Q: The target is the CdiI immunity protein domain-containing protein from Allonocardiopsis opalescens.

Target sequence: MAGPFWRKNKDASFAVLLSVVESYYHPETPPDGGAKLHRLVHRVGHEHVSSQVHDIPKFLDQLRAAIADPSQIPGDALDDAADFEDGSDEAFLARVWHDIYPGRPLPTADSGNGDSRAGPG

Starting minibinder: MKNLKEILEKEVEELKKKYGLDVKLEFKEELDDLIALILFVNKQPFPTFIIDSDEYKNPSDKIVKIVKKILDKLMKKFVKRNQ

Predicted structure:
Amino acid sequence: MAGPFWRKNKDASFAVLLSVVESYYHPETPPDGGAKLHRLVHRVGHEHVSSQVHDIPKFLDQLRAAIADPSQIPGDALDDAADFEDGSDEAFLARVWHDIYPGRPLPTADSGNGDSRAGPG
Amino acid sequence: MKNLKEILEKEVEELKKKYGLDVKLEFKEELDDLIALILFVNKQPFPTFIIDSDEYKNPSDKIVKIVKKILDKLMKKFVKRNQ
């Protein structure tokens, strides 16, 4: 699609993340996009189903990478996709994570490097 | 008995006239209870909007107004980025 690079190139950095948040986190909609995304992720993981619209495993991989290092997301791409008012990319990404995984600690750069036990106290 | 697609048919035609572009709206299951709306402009897909299946089948006036607003916003984004 003309405009933002992720719409023109599915292989662009974080394209799946940007598409999912654009779909679920519209500022004009009622604030239930997080609950819908939670339901989608939960069902994909437990019911062995897949969306024909979004690659949910790839979305989750990109979400973890973005939370670990938000500077990897080009420029204003996240704000352009979701038009959020959280105040920063970091704050918005944290909200998305906690909508999907209530109570689970955010991934960090250290915890994302092969240590799947990140989070427990 | 009008679902959201049937209600929006006139809006799609108005968008085509207003912008002079090929505009199409598709609805796909993300899951059995979640419907993704996909806007196509000149055959290119443009971001989805997600609604519950019940709201698709019997949309409220509020949801119809929200979706119309989103579609016009996306058309404006497309035109601005293509200039």

A: All structures here are generated by modelling, and the effects on binding are predicted from them rather than measured.

Q: Binder E30 hydrogen-bonds to target Y24, S51 and H54 and lies against L40 and V53. How would E30→Q change engagement with the target?

A: It weakens predicted engagement, so the starting design remains the parent. Glutamine keeps hydrogen bonds to those residues but loses the one to the H54 backbone, and its packing shrinks to V53. The charged carboxylate probably suits this cluster of donors better than an amide.

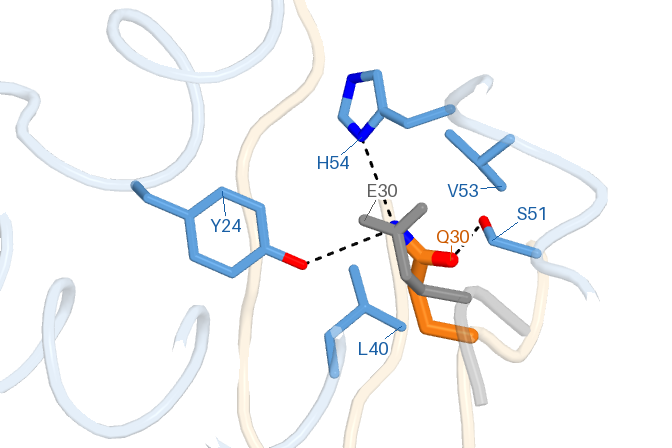
Binder E30→Q, with the old side chain gray, the new one orange, and target Y24, L40, S51, V53 and H54 blue. Throughout, dashed lines are the polar contacts of just the one model drawn; some don't hold up in repeat predictions, and the text doesn't count them.

Q: On the binder's third strand, Q44 touches target M1, and F49 touches target H26 and T29. What impact do Q44→I and F49→M together have on binding strength?

A: Predicted binding strength increases, and this mutant becomes the parent. I44 rests against target R7 and K8, while M49 keeps T29. Binder P45 also gains target R7, and binder P47 gains S19 and S23. The strand seems to sit more snugly, though neither mutation can be credited alone.

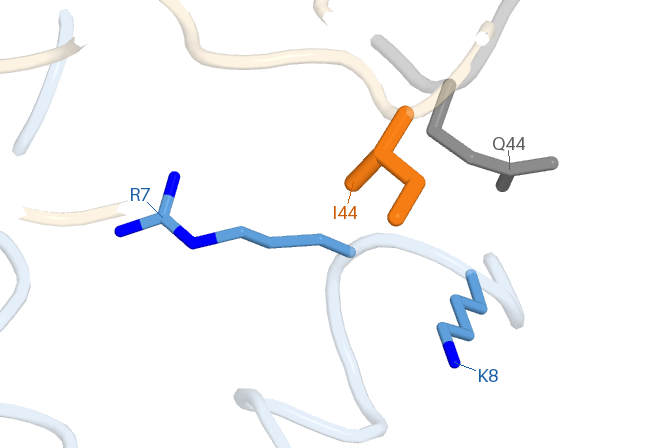
Q44→I near target R7 and K8, with the old binder laid onto the new pose.

Q: Binder P47 now nestles against target S19, E22 and S23. Does the P47→A mutant gain or lose affinity compared with the parent?

A: It loses a great deal of predicted affinity. Alanine only grazes target R7 and E22, and binder I44 comes away from R7 and K8. The proline ring probably both fills this spot and holds the neighbouring backbone in shape.

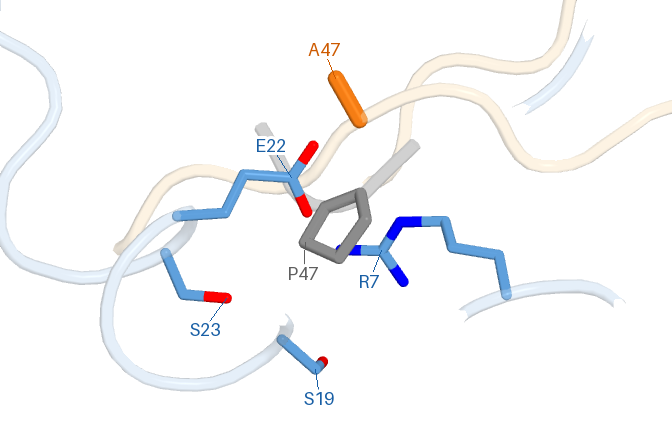
P47→A beside target R7, S19, E22 and S23.

Q: Binder L31, on the first strand, contacts target L40 and R43. Tell me what L31→N does to affinity.

A: It lowers computed affinity sharply. Asparagine makes only glancing contact with target L40, R43, V49 and S50. A short polar amide is probably a poor substitute for leucine on this largely nonpolar patch.

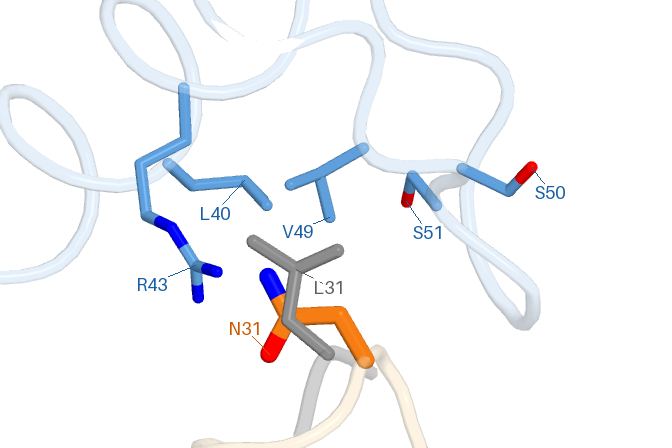
L31→N among target L40, R43, V49, S50 and S51.

Q: Binder L34, on the second strand, leans on target K36, and binder M49 on target T29. How would L34→A with M49→F change engagement?

A: Modelled engagement becomes much weaker. A34 has no lasting contact, F49 again meets target H26 and T29, and binder E30 loses hydrogen bonds to target Y24 and H54. The cost could come from either mutation or from the pairing.

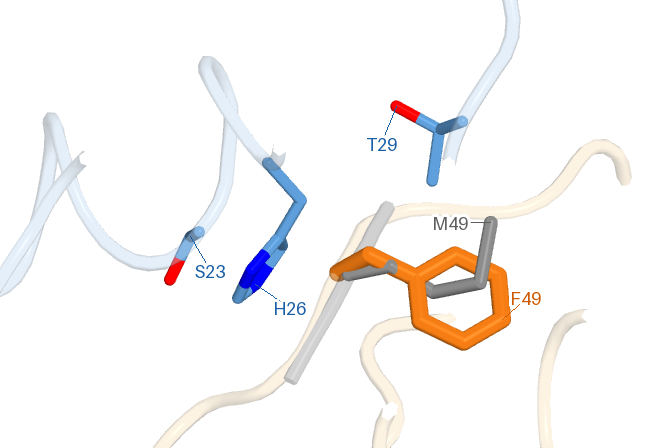
M49→F beside target S23, H26 and T29.

Q: Binder K73, in the third helix, lies along target E28 and forms salt bridges with E28 and D83. What is the impact of K73→A?

A: Predicted binding strength decreases. Alanine scarcely reaches E28, and the salt bridges disappear. The loss could reflect missing charge, missing bulk or both.

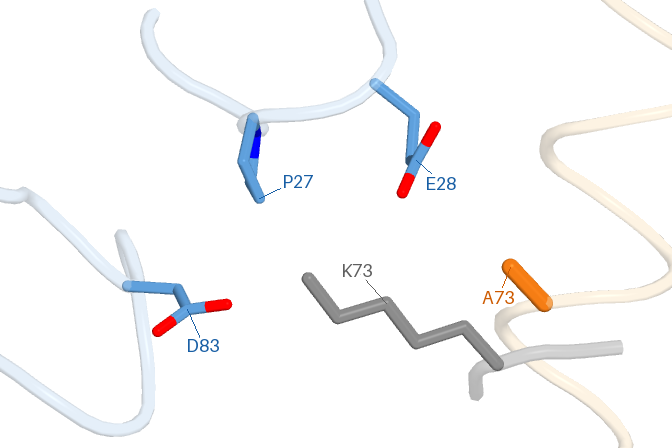
K73→A near target P27, E28 and D83.

Q: Binder I50 sits against target S23 and Y24, and its backbone hydrogen-bonds to S23 and K36. Does I50→H gain or lose affinity?

A: It is predicted to lose heavily. Histidine keeps the packing and adds a hydrogen bond to Y24, but the backbone pairing with S23 goes, as do contacts made by binder A36 and I44. Fitting the polar ring in may push the strand out of place.

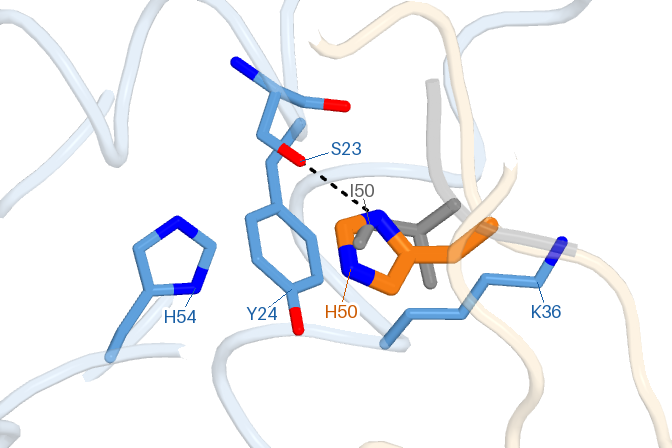
I50→H among target S23, Y24, K36 and H54.

Q: Binder D33, in a loop, forms salt bridges with target R39 and R43. What does D33→S do to affinity?

A: It leaves predicted affinity about the same, and the parent is kept. Serine makes no steady contact, and binder E30 loses some hydrogen bonds too. The loop's salt bridges may be worth little because water competes for the charges.

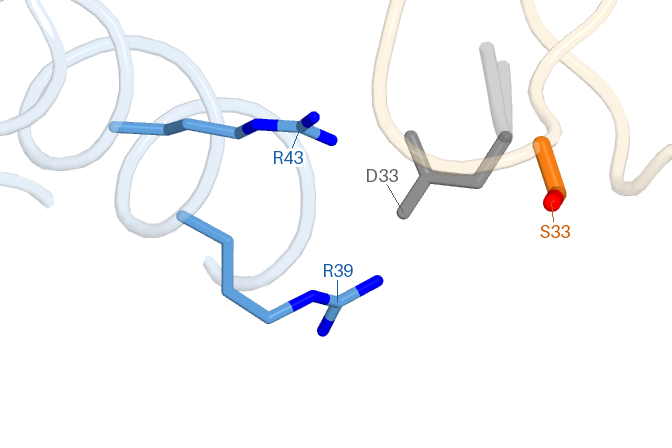
D33→S near target R39 and R43.

Q: Next door, binder D32 pairs with target R43. How would D32→E change engagement?

A: Computed engagement is essentially unchanged, so D32 stays. The longer glutamate keeps the charge but loses the salt bridge, again suggesting that no single ion pair from this loop matters much.

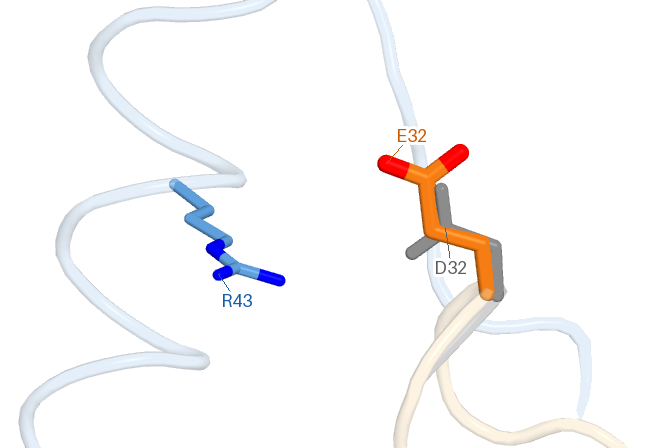
D32→E near target R43.

Q: Back at binder K73, with its salt bridges to target E28 and D83, what impact does K73→I have?

A: Predicted binding strength is about unaffected, and the parent keeps lysine. Isoleucine gives up the bridges but still rests on E28, which now pairs with binder K69. Given the alanine result, enough bulk, perhaps helped by that substitute bridge, seems able to cover for the charge.

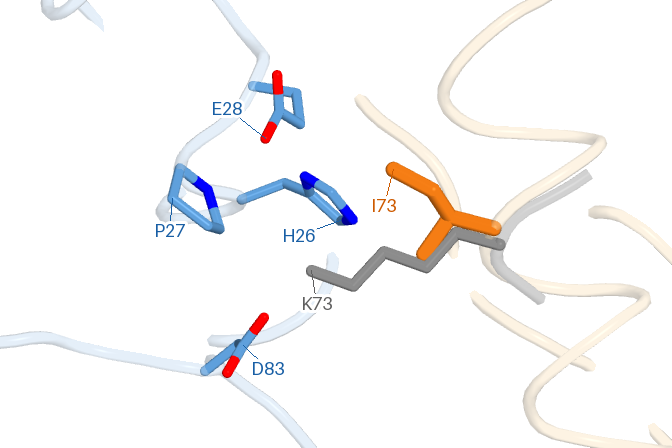
K73→I beside target H26, P27, E28 and D83.

Q: Binder K77 forms salt bridges with target E22 and D80, presses on D80 and bonds to its backbone, and sits near the like-charged R7. Does K77→R gain or lose affinity?

A: It loses predicted affinity. Arginine retains the salt bridge and hydrogen bond with D80, but not the packing or the bridge to E22. Lysine's slimmer tip may fit better between these acids.

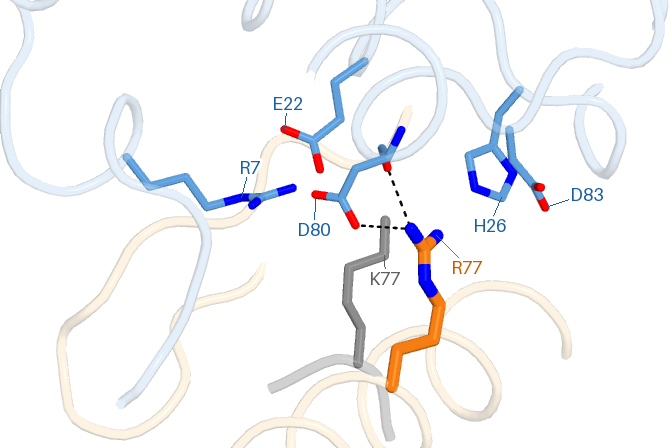
K77→R among target R7, E22, H26, D80 and D83.

Q: Binder T48 hydrogen-bonds through its backbone to target H26. Tell me what T48→S does to affinity.

A: Expected affinity hardly moves, and T48 stays. Serine makes the same backbone bond, so threonine's methyl group appears dispensable.

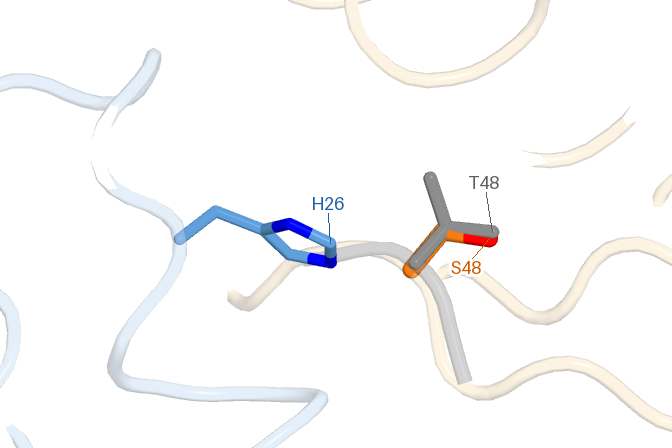
T48→S beside target H26.

Q: Returning to binder L31, against target L40 and R43, how would L31→W change engagement?

A: It greatly weakens predicted engagement. Tryptophan keeps those neighbours and also reaches target V44 and V49, while binder E30 loses its packing on S51 and binder K77 its bridge to D80. With asparagine also costly, this site seems to want a medium-sized hydrophobic group, and the big ring may shift the binder.

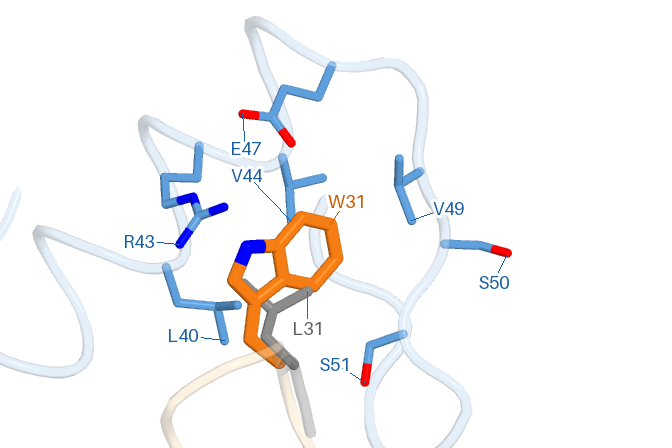
L31→W with target residues including L40, R43, V44 and V49.

Q: Binder I70, in the third helix, touches target E28. What is the impact of I70→V?

A: Modelled binding strength is much the same, and I70 stays. Valine still reaches E28, so the extra carbon probably adds little.

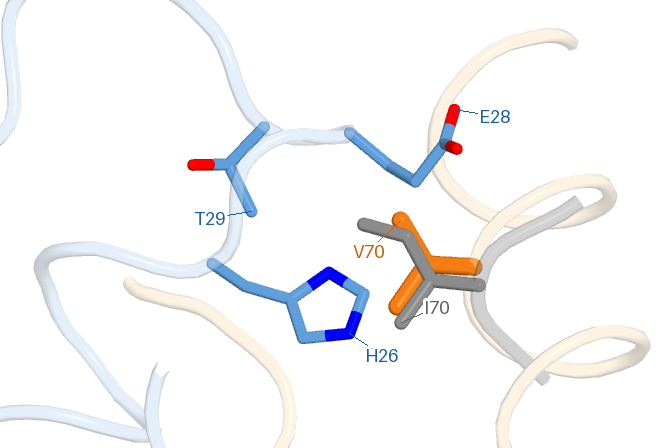
I70→V near target H26, E28 and T29.

Q: Binder I50 has its side chain on target S23 and Y24 and its backbone bonded to S23 and K36. Does I50→A gain or lose affinity?

A: Neither; predicted affinity is roughly conserved, and the parent stands. Alanine preserves the backbone bonds and still touches Y24. Set beside histidine, this suggests that pairing with S23 matters more than a large side chain.

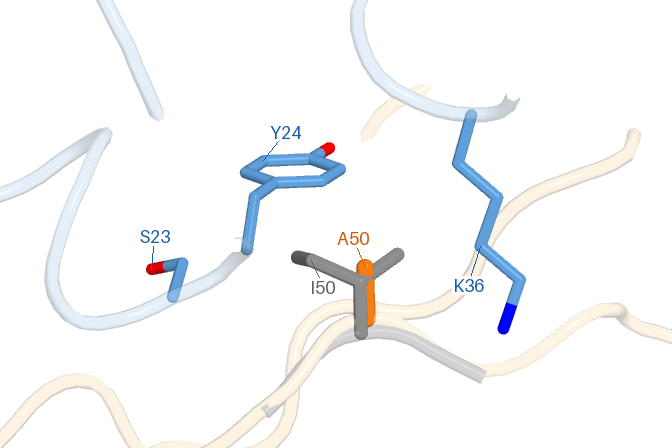
I50→A beside target S23, Y24 and K36.

Q: Binder L34 rests on target K36. What does L34→N do to affinity?

A: It raises predicted affinity, making this mutant the parent. Asparagine only brushes K36, but new salt bridges join binder D52 to target K36 and binder K77 to target D83. Binder E30 trades hydrogen bonds to target Y24 and H54 for one to the Q52 backbone. A polar residue may suit the charged surroundings better, though its own contacts do not explain the gain.

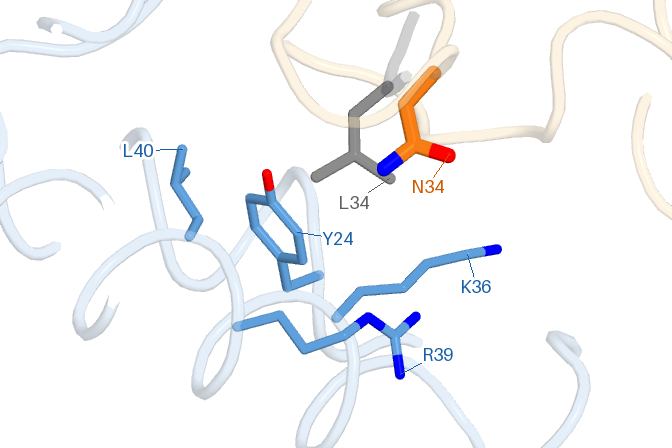
L34→N among target Y24, K36, R39 and L40.

Q: Binder I38, on the second strand, has no consistent contact with the target. How would I38→W change engagement?

A: It strengthens computed engagement, and the mutation is carried forward. Tryptophan reaches target V53, and binder P47 gains a backbone hydrogen bond with target S23. The larger ring probably spans a gap to cover nonpolar surface that isoleucine cannot reach.

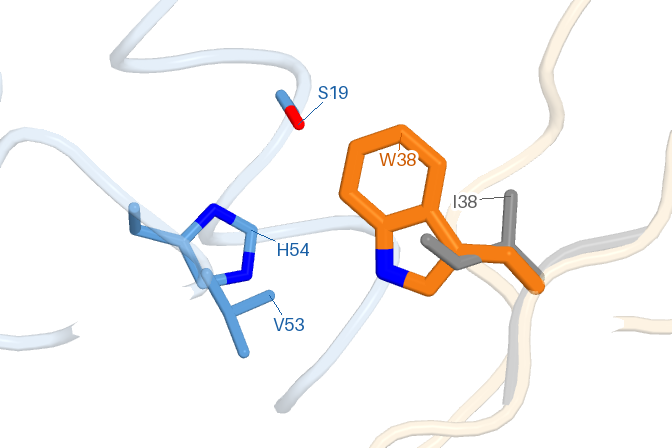
I38→W near target S19, V53 and H54.

Q: Binder I44 lies against target R7 and K8, while binder P47 meets target S19 and E22 and bonds to S23. What impact do I44→R and P47→A have together?

A: Predicted binding strength falls steeply. R44 puts a positive charge near target K8, and A47 only skims E22. Repulsion may contribute, but P47→A alone is very costly in an earlier parent and could account for the drop.

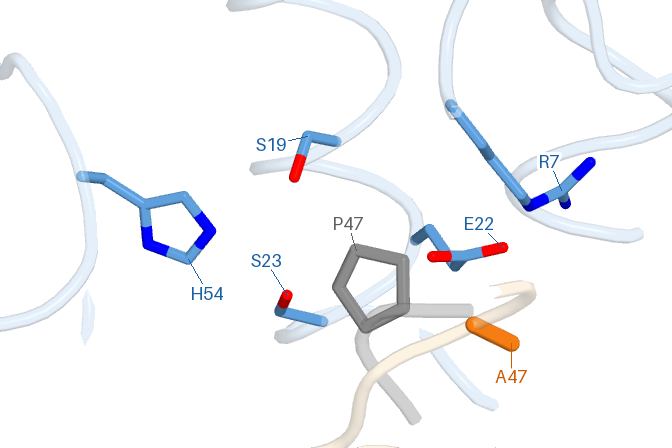
P47→A among target R7, S19, E22, S23 and H54.

Q: Binder P45 contacts target R7. Does P45→A gain or lose affinity against the parent?

A: Neither; computed affinity is about conserved, and P45 stays. Alanine makes only faint contact with R7, so this proline seems much less important than P47.

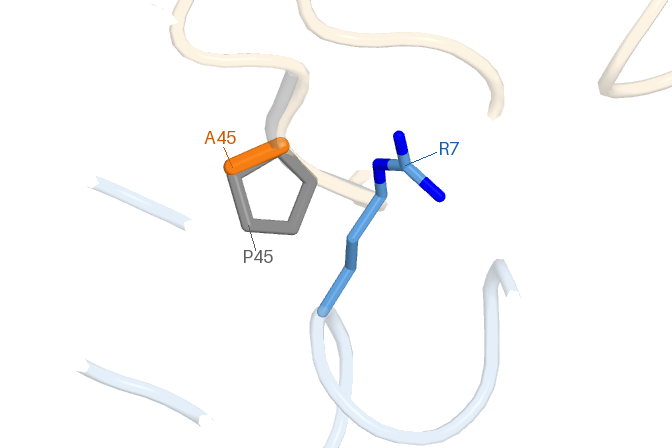
P45→A beside target R7.

Q: Which design comes out best overall?

A: The one carrying Q44→I, F49→M, L34→N and I38→W. It is predicted to bind far better than the starting design, and its interface is modelled with confidence.

Its sequence: MKNLKEILEKEVEELKKKYGLDVKLEFKEELDDNIALWLFVNKIPFPTMIIDSDEYKNPSDKIVKIVKKILDKLMKKFVKRNQ

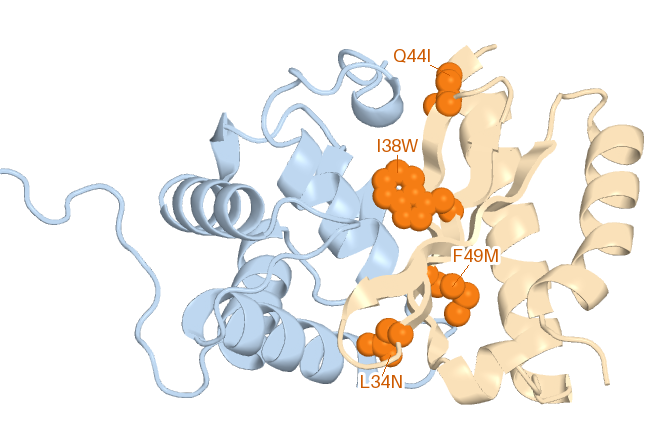
The whole final complex, with the target pale blue, the binder pale orange and the side chains that differ from the start as orange spheres.

Q: What does this target want from a binder?

A: The predictions favor a third strand held close to the target, with binder P47 against target S19 and E22, and the backbones of binder residues 47 and 50 paired with target S23. Isoleucine or alanine serves at 50, and I44 with M49 is favored as a pair.

On the binder's other strands, they favor glutamate at 30 near target S51, leucine at 31 against target L40, asparagine at 34 beside target K36, and tryptophan at 38 reaching target V53. Along the third helix, they favor lysine at 77 facing target D80 and D83, and lysine or isoleucine at 73 against target E28.

The binder mutations to avoid are alanine at 47 or 73, histidine at 50, asparagine or tryptophan at 31, and even the conservative-looking E30→Q and K77→R. Binder positions 32, 33, 45, 48 and 70 each tolerate the one substitution modelled, so they appear to offer more freedom.